Q: The target is a DUF3630 family protein from Burkholderiaceae: MDHPLYKLLKKLDEKRLYYSLSRHRSDTILVSVTLVGMRVEVDVFDDGRMDVSCFRGDESVEGFEDLAYALIAEYGD

The starting antibody Fv, numbered sequentially along its heavy (H:) and light (L:) chains, is: VH: QVQLVQSGAEVKKPGASVKVSCKAFGYTSPFGFMHWVRQAPGQGLEWVGWILPSSGITRYAQKFQGRVTMTRDTSISTAYMELSRLRSDDTAVYYCARDNKYSLFGLGSWGQGTMVTVSS VL: DIQMTQSPSSVSASVGDRVTIACQASQYISRNLNWYQQRPGKAPQLLIYAASNLSSGVPSRFSGSGSGTDFTLTINSLQPEDFATYYCQQASIFSNTFGGGTKLEIK

Backbone model:
């Protein structure tokens, strides 16, 4: 059974979206996705939950795993 | 293919609120957005906002911030838009519309529209 | 906020004519632009998504072009059913802005 992080990364790869991985907390992996005109930050927790933040200048939209996949579907190849 | 069926026409007085419903029939993706768009008589289209039904997160056009609330009841596949403190320039047809996943928020499915008339 | 300027506001044309409708965004939107057709008394219908892709069932006489800030809808060889109002739409998760519309009337 794959951790939700690997499902997310596979989908990013399928849609040819650029991302980087980083770690700043012991219980999360930050997946940073660059889209045209916005930055997306996906905090993937060790229990598989996701917190998603999207930024364009000083505007933001926040959500969860469904927002991450909606963005990948909308902005990916 | 999804069909969107909206609640019936409403007549309201200034200062009241209206709540319009939009029921989805057929299969829908769990990751699609439900949009609300209005059109005043003889005027163009105006985006009100969207809701992501699976989590309930919303985004509203700045013009409607503070007066609109979008909700959903996933058990009956229904989205709602409530607009408060109505005034005469809120008279419009209100549409629900759903994006399809192969477009950048392309609204491929539309409800039939709900006429909301605000008059004294 | 992104403003969408659509021109002309109306155009008169005959069956068989070629018509071009323009849409300009106030800032760079890449290809994040859709086109809709609305017949009187009906809900809008999606014609073109992502600037240039025809929606399912849309005749090939419709085409879209542009990227960045300037976009065009072209209708080649107008048919009687094409007399309607056309809207462009800038689309994103932050905002969705429609152009003011172009009413295409029979001459």
């Amino acid at each position: 059974m794959d951790h939700p992080l690997y499902k997310l990364l596979k989908k990013l790869d399928e849609k040819r979206l650029y991302y980087s991985l980083s770690r700043h907390r012991s219980d999360t992996i930050l997946v940073s996705v660059t889209l045209v005109g916005m930055r997306v930050e996906v905090d993937v927790f060790d229990d598989g939950r996701m917190d998603v933040s999207c930024f364009r200048g000083d505007e933001s939209v926040e959500g969860f795993e469904d927002l991450a996949y909606a963005l990948i579907a909308e902005y990916g190849d | 293919q999804v069909q969107l069926v909206q609640s019936g026409a409403e007549v309201k007085k200034p200062g009241a609120s209206v709540k319009v419903s939009c029921k989805a029939f057929g299969y829908t993706s769990p990751f699609g957005f439900m949009h609300w768009v209005r059109q005043a008589p003889g005027q163009g289209l105006e985006w009100v906002g969207w809701i992501l039904p699976s989590s309930g997160i919303t985004r509203y056009a700045q013009k409607f911030q503070g007066r609109v609330t979008m909700t959903r009841d996933t058990s009956i596949s229904t989205a709602y838009m409530e607009l408060s403190r109505l005034r005469s320039d809120d008279t419009a047809v209100y549409y629900c519309a759903r994006d399809n996943k192969y477009s950048l928020f392309g609204l491929g499915s539309w409800g039939q529209g709900t006429m909301v008339t605000v008059s004294s | 906020d992104i403003q969408m300027t659509q021109s002309p506001s109306s155009v008169s044309a005959s069956v068989g004519d070629r018509v071009t409708i323009a849409c300009q965004a106030s800032q760079y939107i890449s290809r994040n632009l859709n086109w809709y057709q609305q017949r009187p008394g009906k809900a809008p219908q999606l014609l073109i998504y992502a600037a240039s892709n025809l929606s399912s069932g849309v005749p090939s006489r419709f085409s879209g072009s542009g990227s960045g800030t300037d976009f065009t809808l072209t209708i080649n060889s107008l048919q009687p059913e094409d007399f309607a109002t056309y809207y462009c739409q800038q689309a994103s998760i932050f905002s969705n802005t429609f152009g003011g519309g172009t009413k295409l009337e029979i001459k």

A: All structures and binding outcomes here are predicted by computer, not measured.

Q: What happens with H:arginine 59 to isoleucine, H:leucine 104 to histidine and L:isoleucine 93 to phenylalanine?

A: On the target, H:Arg59 forms a salt bridge with Glu59 and contacts Ser60 and Val61, H:Leu104 meets Glu74, and L:Ile93 nestles among Met38, Cys54, Val61 and Leu71. This candidate is far inferior by the score to the start, which remains the reference. Its placement is uncertain, and no single mutation can be blamed.

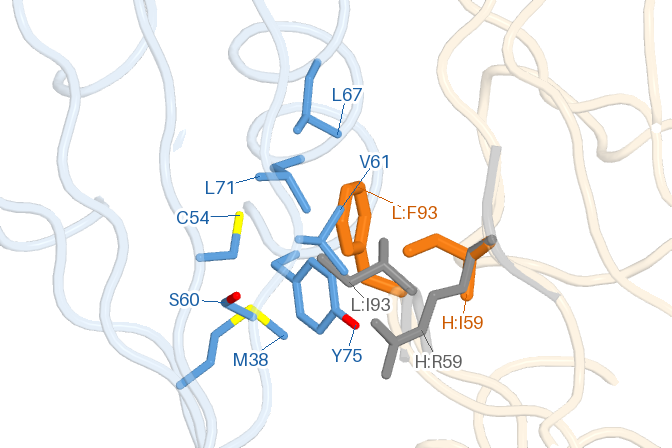
L:Isoleucine 93 to phenylalanine and H:arginine 59 to isoleucine are overlaid on the reference pose, with old side chains gray, new ones orange and target residues, including Met38 and Val61, blue. The close-ups each come from a single predicted structure, whose polar contacts are dashed; the text follows the consensus of the predictions, so the two can differ.

Q: And H:serine 55 to alanine?

A: H:Ser55 hydrogen-bonds to target Asp66. The candidate is predicted to bind much more tightly and becomes the reference. Alanine only grazes Asp66, while H:Phe33, H:Leu52 and H:Phe105 gain contact with target Glu74, Ala70 and Tyr75, respectively. The binder may settle differently against this helix, but other contacts disappear, so the explanation is incomplete.

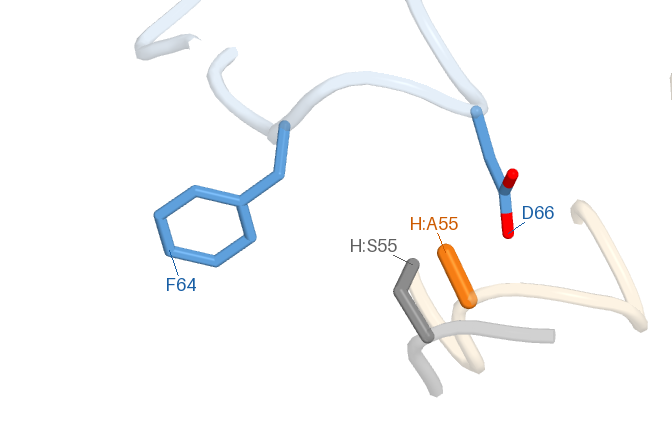
H:Serine 55 to alanine appears beside target Phe64 and Asp66.

Q: What about H:phenylalanine 31 to serine, H:isoleucine 57 to tyrosine and L:serine 92 to aspartate?

A: H:Phe31 covers target Asp66, Tyr69 and Ala70, H:Ile57 touches Leu67, and L:Ser92 skims Arg56 and Tyr75. A much weaker binder than the reference is expected. H:Tyr57 adds a hydrogen bond to the backbone of target Phe64 and L:Asp92 pairs with Arg56, but H:Ser31 retains only Ala70, and H:Ser54 releases Asp66. Those losses plausibly outweigh the new polar bonds.

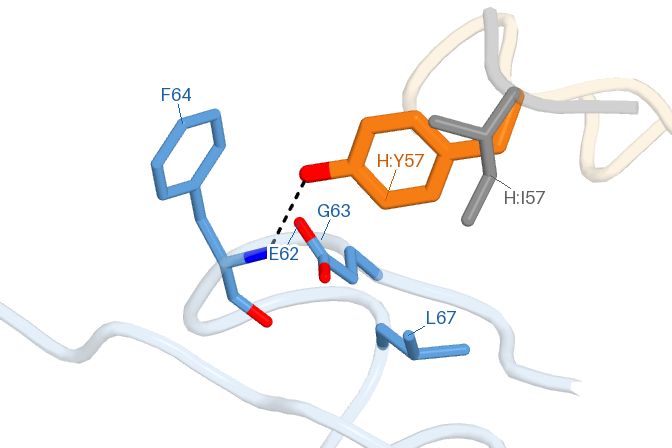
H:Isoleucine 57 to tyrosine is shown with target Gly63, Phe64 and Leu67.

Q: How do H:phenylalanine 105 to serine, L:isoleucine 29 to valine and L:arginine 31 to glycine fare?

A: H:Phe105 lies against target Glu74 and Tyr75, with a backbone hydrogen bond to Glu74; neither light-chain residue has a lasting target contact. Predicted binding is far weaker. No reliable arrangement emerges, so the missing aromatic ring is only a suspect.

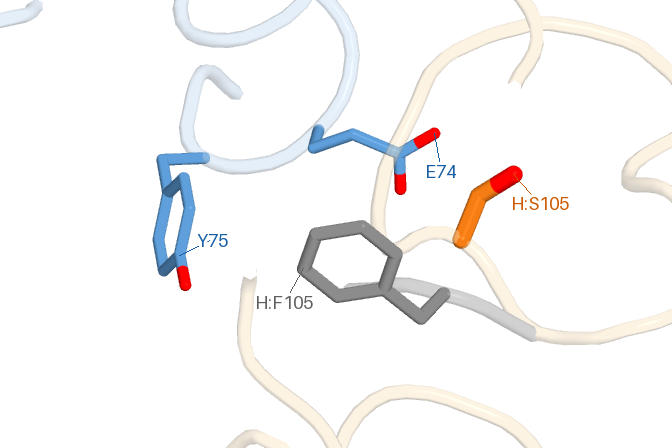
H:Phenylalanine 105 to serine is superimposed on the reference pose near target Glu74 and Tyr75.

Q: Suppose we combine H:tyrosine 102 to asparagine, H:phenylalanine 105 to tyrosine and L:tyrosine 28 to phenylalanine?

A: H:Tyr102 brushes target Glu74, H:Phe105 covers Glu74 and Tyr75, and L:Tyr28 touches Val36. By the score, this combination is greatly inferior. Its contacts are unresolved, leaving the cause open.

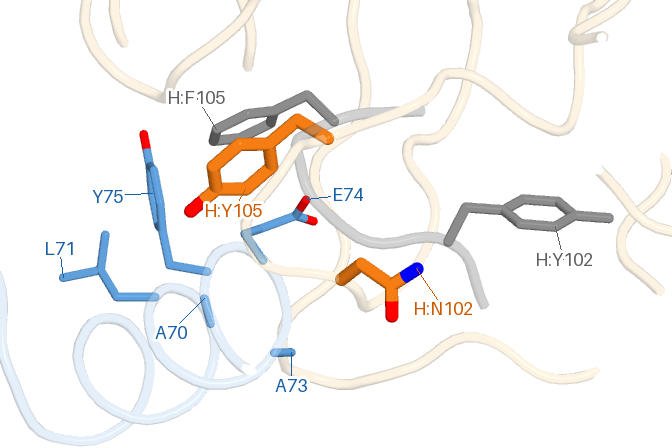
H:Phenylalanine 105 to tyrosine and H:tyrosine 102 to asparagine are drawn on the reference pose by target Ala73, Glu74 and Tyr75.

Q: What of H:phenylalanine 33 to asparagine, H:leucine 104 to histidine and L:phenylalanine 94 to tyrosine?

A: H:Phe33 meets target Ala70 and Glu74, while H:Leu104 touches Tyr75 and bonds through its backbone to Glu74. L:Phe94 rests on the target's strands, among Met38, Cys54 to Arg56, and Glu59 to Val61. The candidate is expected to be a far weaker binder. It cannot be placed reliably, though adding polarity at these nonpolar positions could be costly.

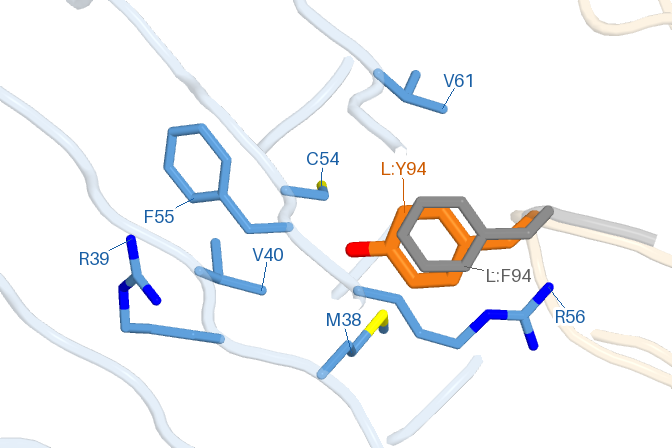
L:Phenylalanine 94 to tyrosine is overlaid on the reference pose among target Met38, Cys54, Arg56 and Val61.

Q: And H:aspartate 99 to proline alone?

A: H:Asp99 sits near target Glu74, another negative charge. With proline, the Fv is predicted to bind much more weakly. The geometry is uncertain, but proline may distort the CDR-H3 loop enough to outweigh any relief from repulsion.

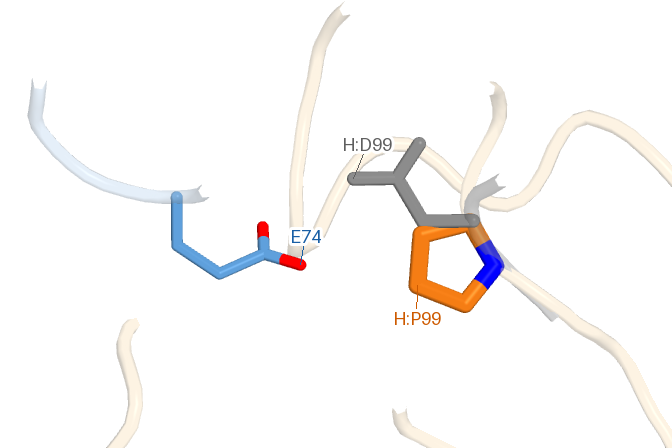
H:Aspartate 99 to proline is placed on the reference pose beside target Glu74.

Q: What follows from H:phenylalanine 31 to asparagine, H:serine 103 to isoleucine and L:serine 55 to glutamine?

A: H:Phe31 spans target Asp66, Tyr69 and Ala70, H:Ser103 lightly touches Ala73 and Glu74, and L:Ser55 has no consistent target partner. The result is far inferior by the score. New contacts cannot be trusted, but losing the ring from the helix may contribute.

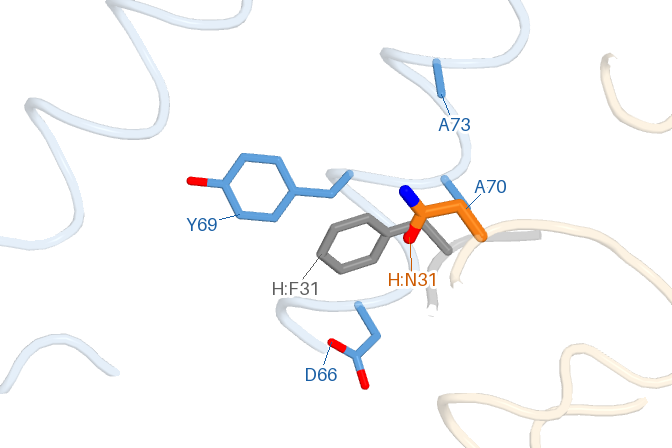
H:Phenylalanine 31 to asparagine appears with target Asp66, Tyr69 and Ala70.

Q: How about H:serine 54 to arginine?

A: H:Ser54 sits against target Asp66 and hydrogen-bonds to it. The prediction is much weaker binding, with no dependable structure. Although arginine offers an opposite charge, it may be too long for this close approach.

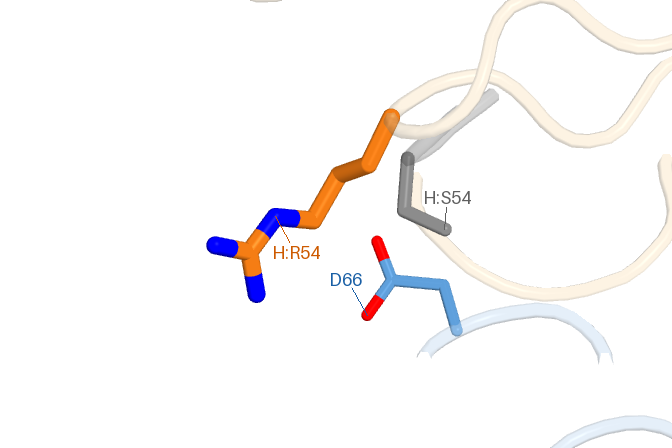
H:Serine 54 to arginine is superimposed on the reference pose at target Asp66.

Q: What does H:phenylalanine 105 to histidine do?

A: It replaces the ring lying on target Glu74 and Tyr75, and is expected to make a much weaker binder. Placement is unclear, but this lone mutation shows that the position matters. Since the serine and tyrosine candidates also fall behind, a wholly nonpolar ring seems preferred.

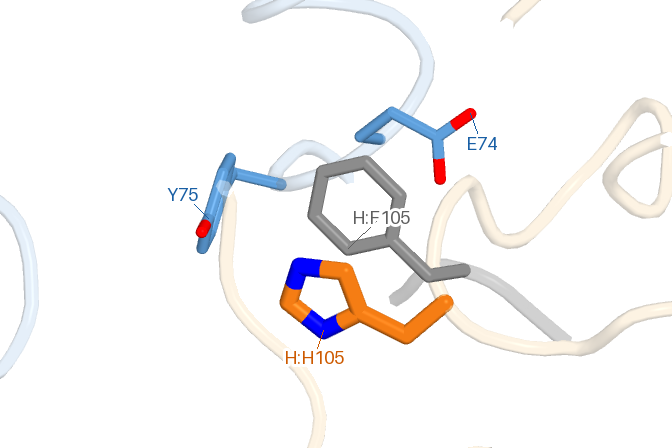
H:Phenylalanine 105 to histidine is overlaid on the reference pose by target Glu74 and Tyr75.

Q: And H:phenylalanine 31 to asparagine with H:aspartate 99 to leucine and L:serine 30 to asparagine?

A: H:Phe31 lies on the target helix, H:Asp99 neighbors Glu74, and L:Ser30 touches Val36. This candidate is far inferior by the score, so the H:Ala55 design remains the reference. No clear binding mode explains it, though every candidate lacking H:Phe31 so far does poorly.

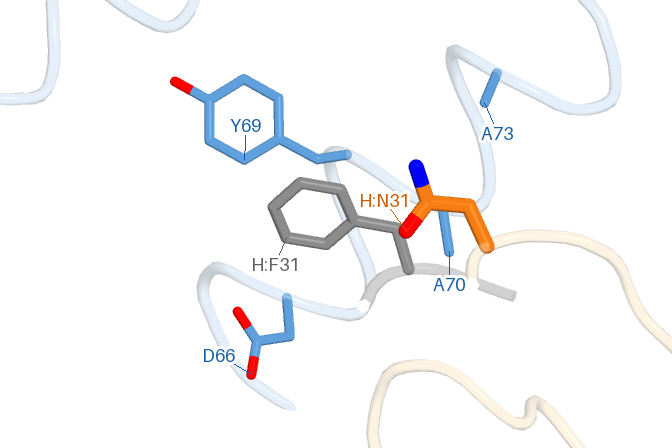
H:Phenylalanine 31 to asparagine is shown near target Asp66, Tyr69, Ala70 and Ala73.

Q: What about H:alanine 55 to serine, H:tyrosine 102 to lysine and L:serine 30 to glutamate?

A: H:Ala55 and H:Tyr102 only skim target Asp66 and Glu74, respectively, and L:Ser30 rests on Val36. The candidate is predicted to bind more tightly, and all three mutations enter the reference. H:Ser55 regains its hydrogen bonding to Asp66, H:Lys102 reaches target Asp77 and bonds backbone to backbone with Ala73, and L:Glu30 keeps Val36. Lysine may suit the target's acidic end, though no salt bridge appears and its effect is not isolated.

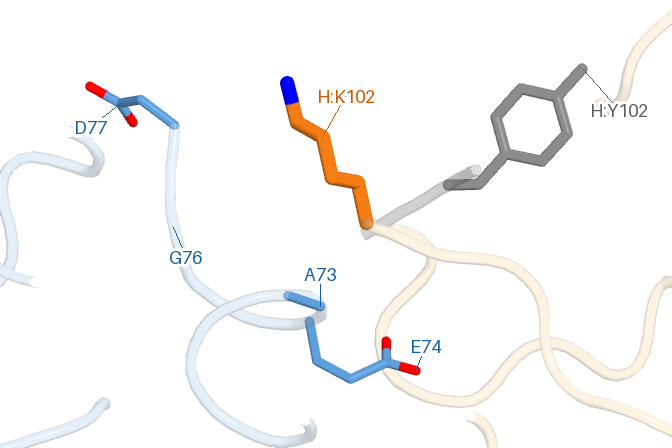
H:Tyrosine 102 to lysine appears with target Ala73, Glu74, Gly76 and Asp77.

Q: How does H:leucine 52 to tyrosine compare?

A: H:Leu52 fits against target Asp66, Leu67 and Ala70. Tyrosine is greatly inferior by the score to the new reference. Its position is unresolved, but the ring may be too bulky here.

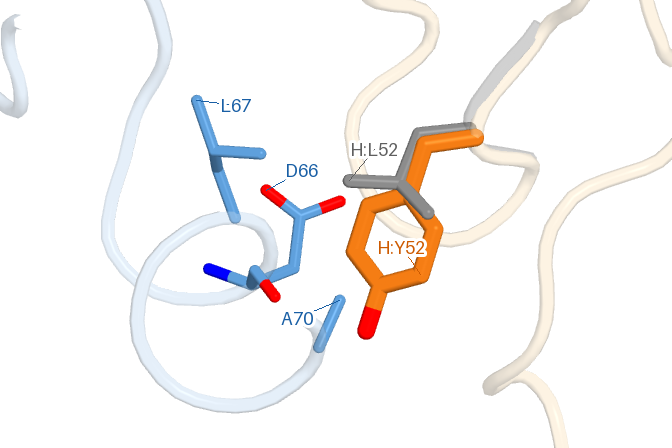
H:Leucine 52 to tyrosine is drawn on the reference pose beside target Asp66, Leu67 and Ala70.

Q: And H:serine 55 to threonine?

A: The restored serine hydrogen-bonds to target Asp66. With threonine, a far weaker binder is expected. It touches target Phe64 instead, and H:Ser54 loses its packing against Asp66. Since alanine and serine both serve here, threonine's branch probably crowds the site.

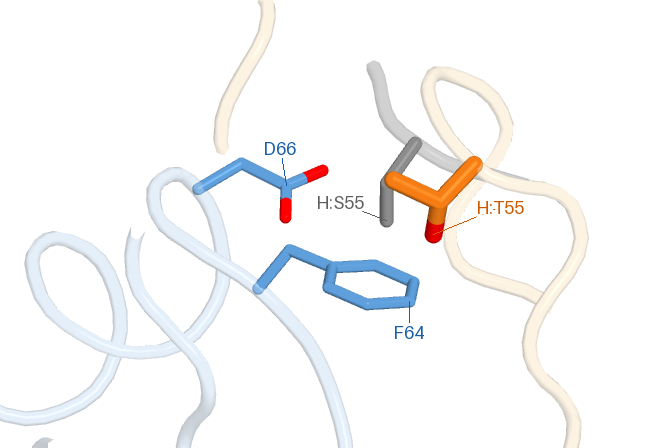
H:Serine 55 to threonine is shown with target Phe64 and Asp66.

Q: What happens with H:leucine 52 to phenylalanine?

A: The leucine again starts against target Asp66, Leu67 and Ala70. This candidate is predicted to bind much more weakly. The ring misses Leu67, the binder shifts, and H:Phe33 loses Leu67 and Ala70. Together with the tyrosine result, this suggests a problem of size or shape.

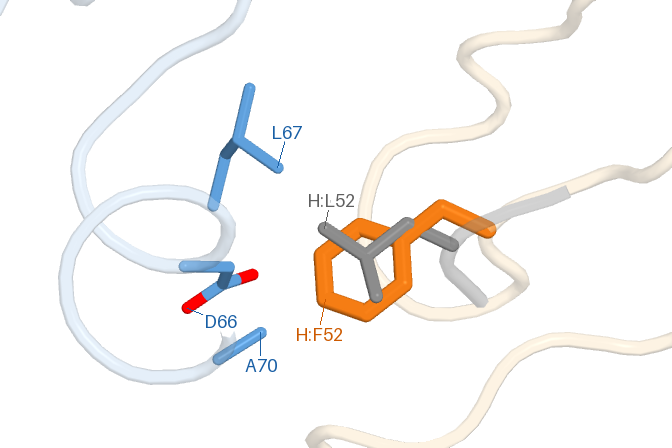
H:Leucine 52 to phenylalanine appears beside target Asp66, Leu67 and Ala70.

Q: Which design is best overall?

A: The one differing from the start by H:tyrosine 102 to lysine and L:serine 30 to glutamate. It is far superior to the start by the score, with a confidently predicted interface: VH: QVQLVQSGAEVKKPGASVKVSCKAFGYTSPFGFMHWVRQAPGQGLEWVGWILPSSGITRYAQKFQGRVTMTRDTSISTAYMELSRLRSDDTAVYYCARDNKKSLFGLGSWGQGTMVTVSS VL: DIQMTQSPSSVSASVGDRVTIACQASQYIERNLNWYQQRPGKAPQLLIYAASNLSSGVPSRFSGSGSGTDFTLTINSLQPEDFATYYCQQASIFSNTFGGGTKLEIK

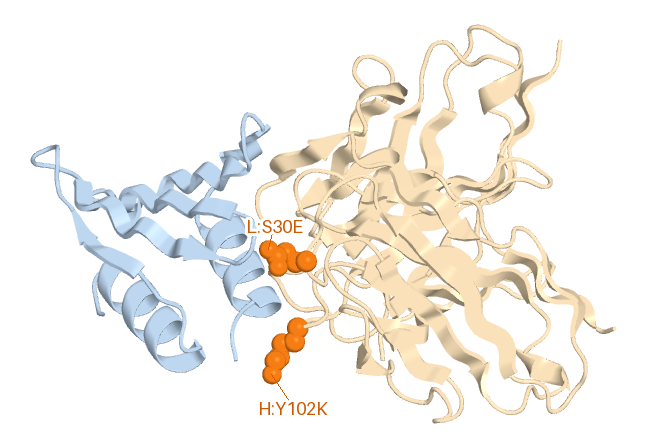
The whole complex shows the target in pale blue, the binder in pale orange and side chains differing from the start as orange spheres.

Q: What does this target want from a binder?

A: The predictions favor nonpolar cover for its helix: aromatic H:Phe31, H:Phe33 and H:Phe105, with aliphatic H:Leu52, H:Ile57 and H:Leu104. Its strands take H:Trp50, L:Ile93 and L:Phe94, with H:Arg59 pairing with target Glu59. Of these, only H:Leu52 and H:Phe105 are tested individually.

Target Asp66 favors small neighbors, meaning serine at H:54 and serine or alanine at H:55. The CDR-H3 backbone bonds to target Ala73 and Glu74, and H:Lys102 with L:Glu30 is favored as a pair.

The predictions argue against aromatic rings at H:52, arginine at H:54, branching at H:55, proline at H:99 and polar replacements at H:105. They also caution against trading established packing for new polar bonds.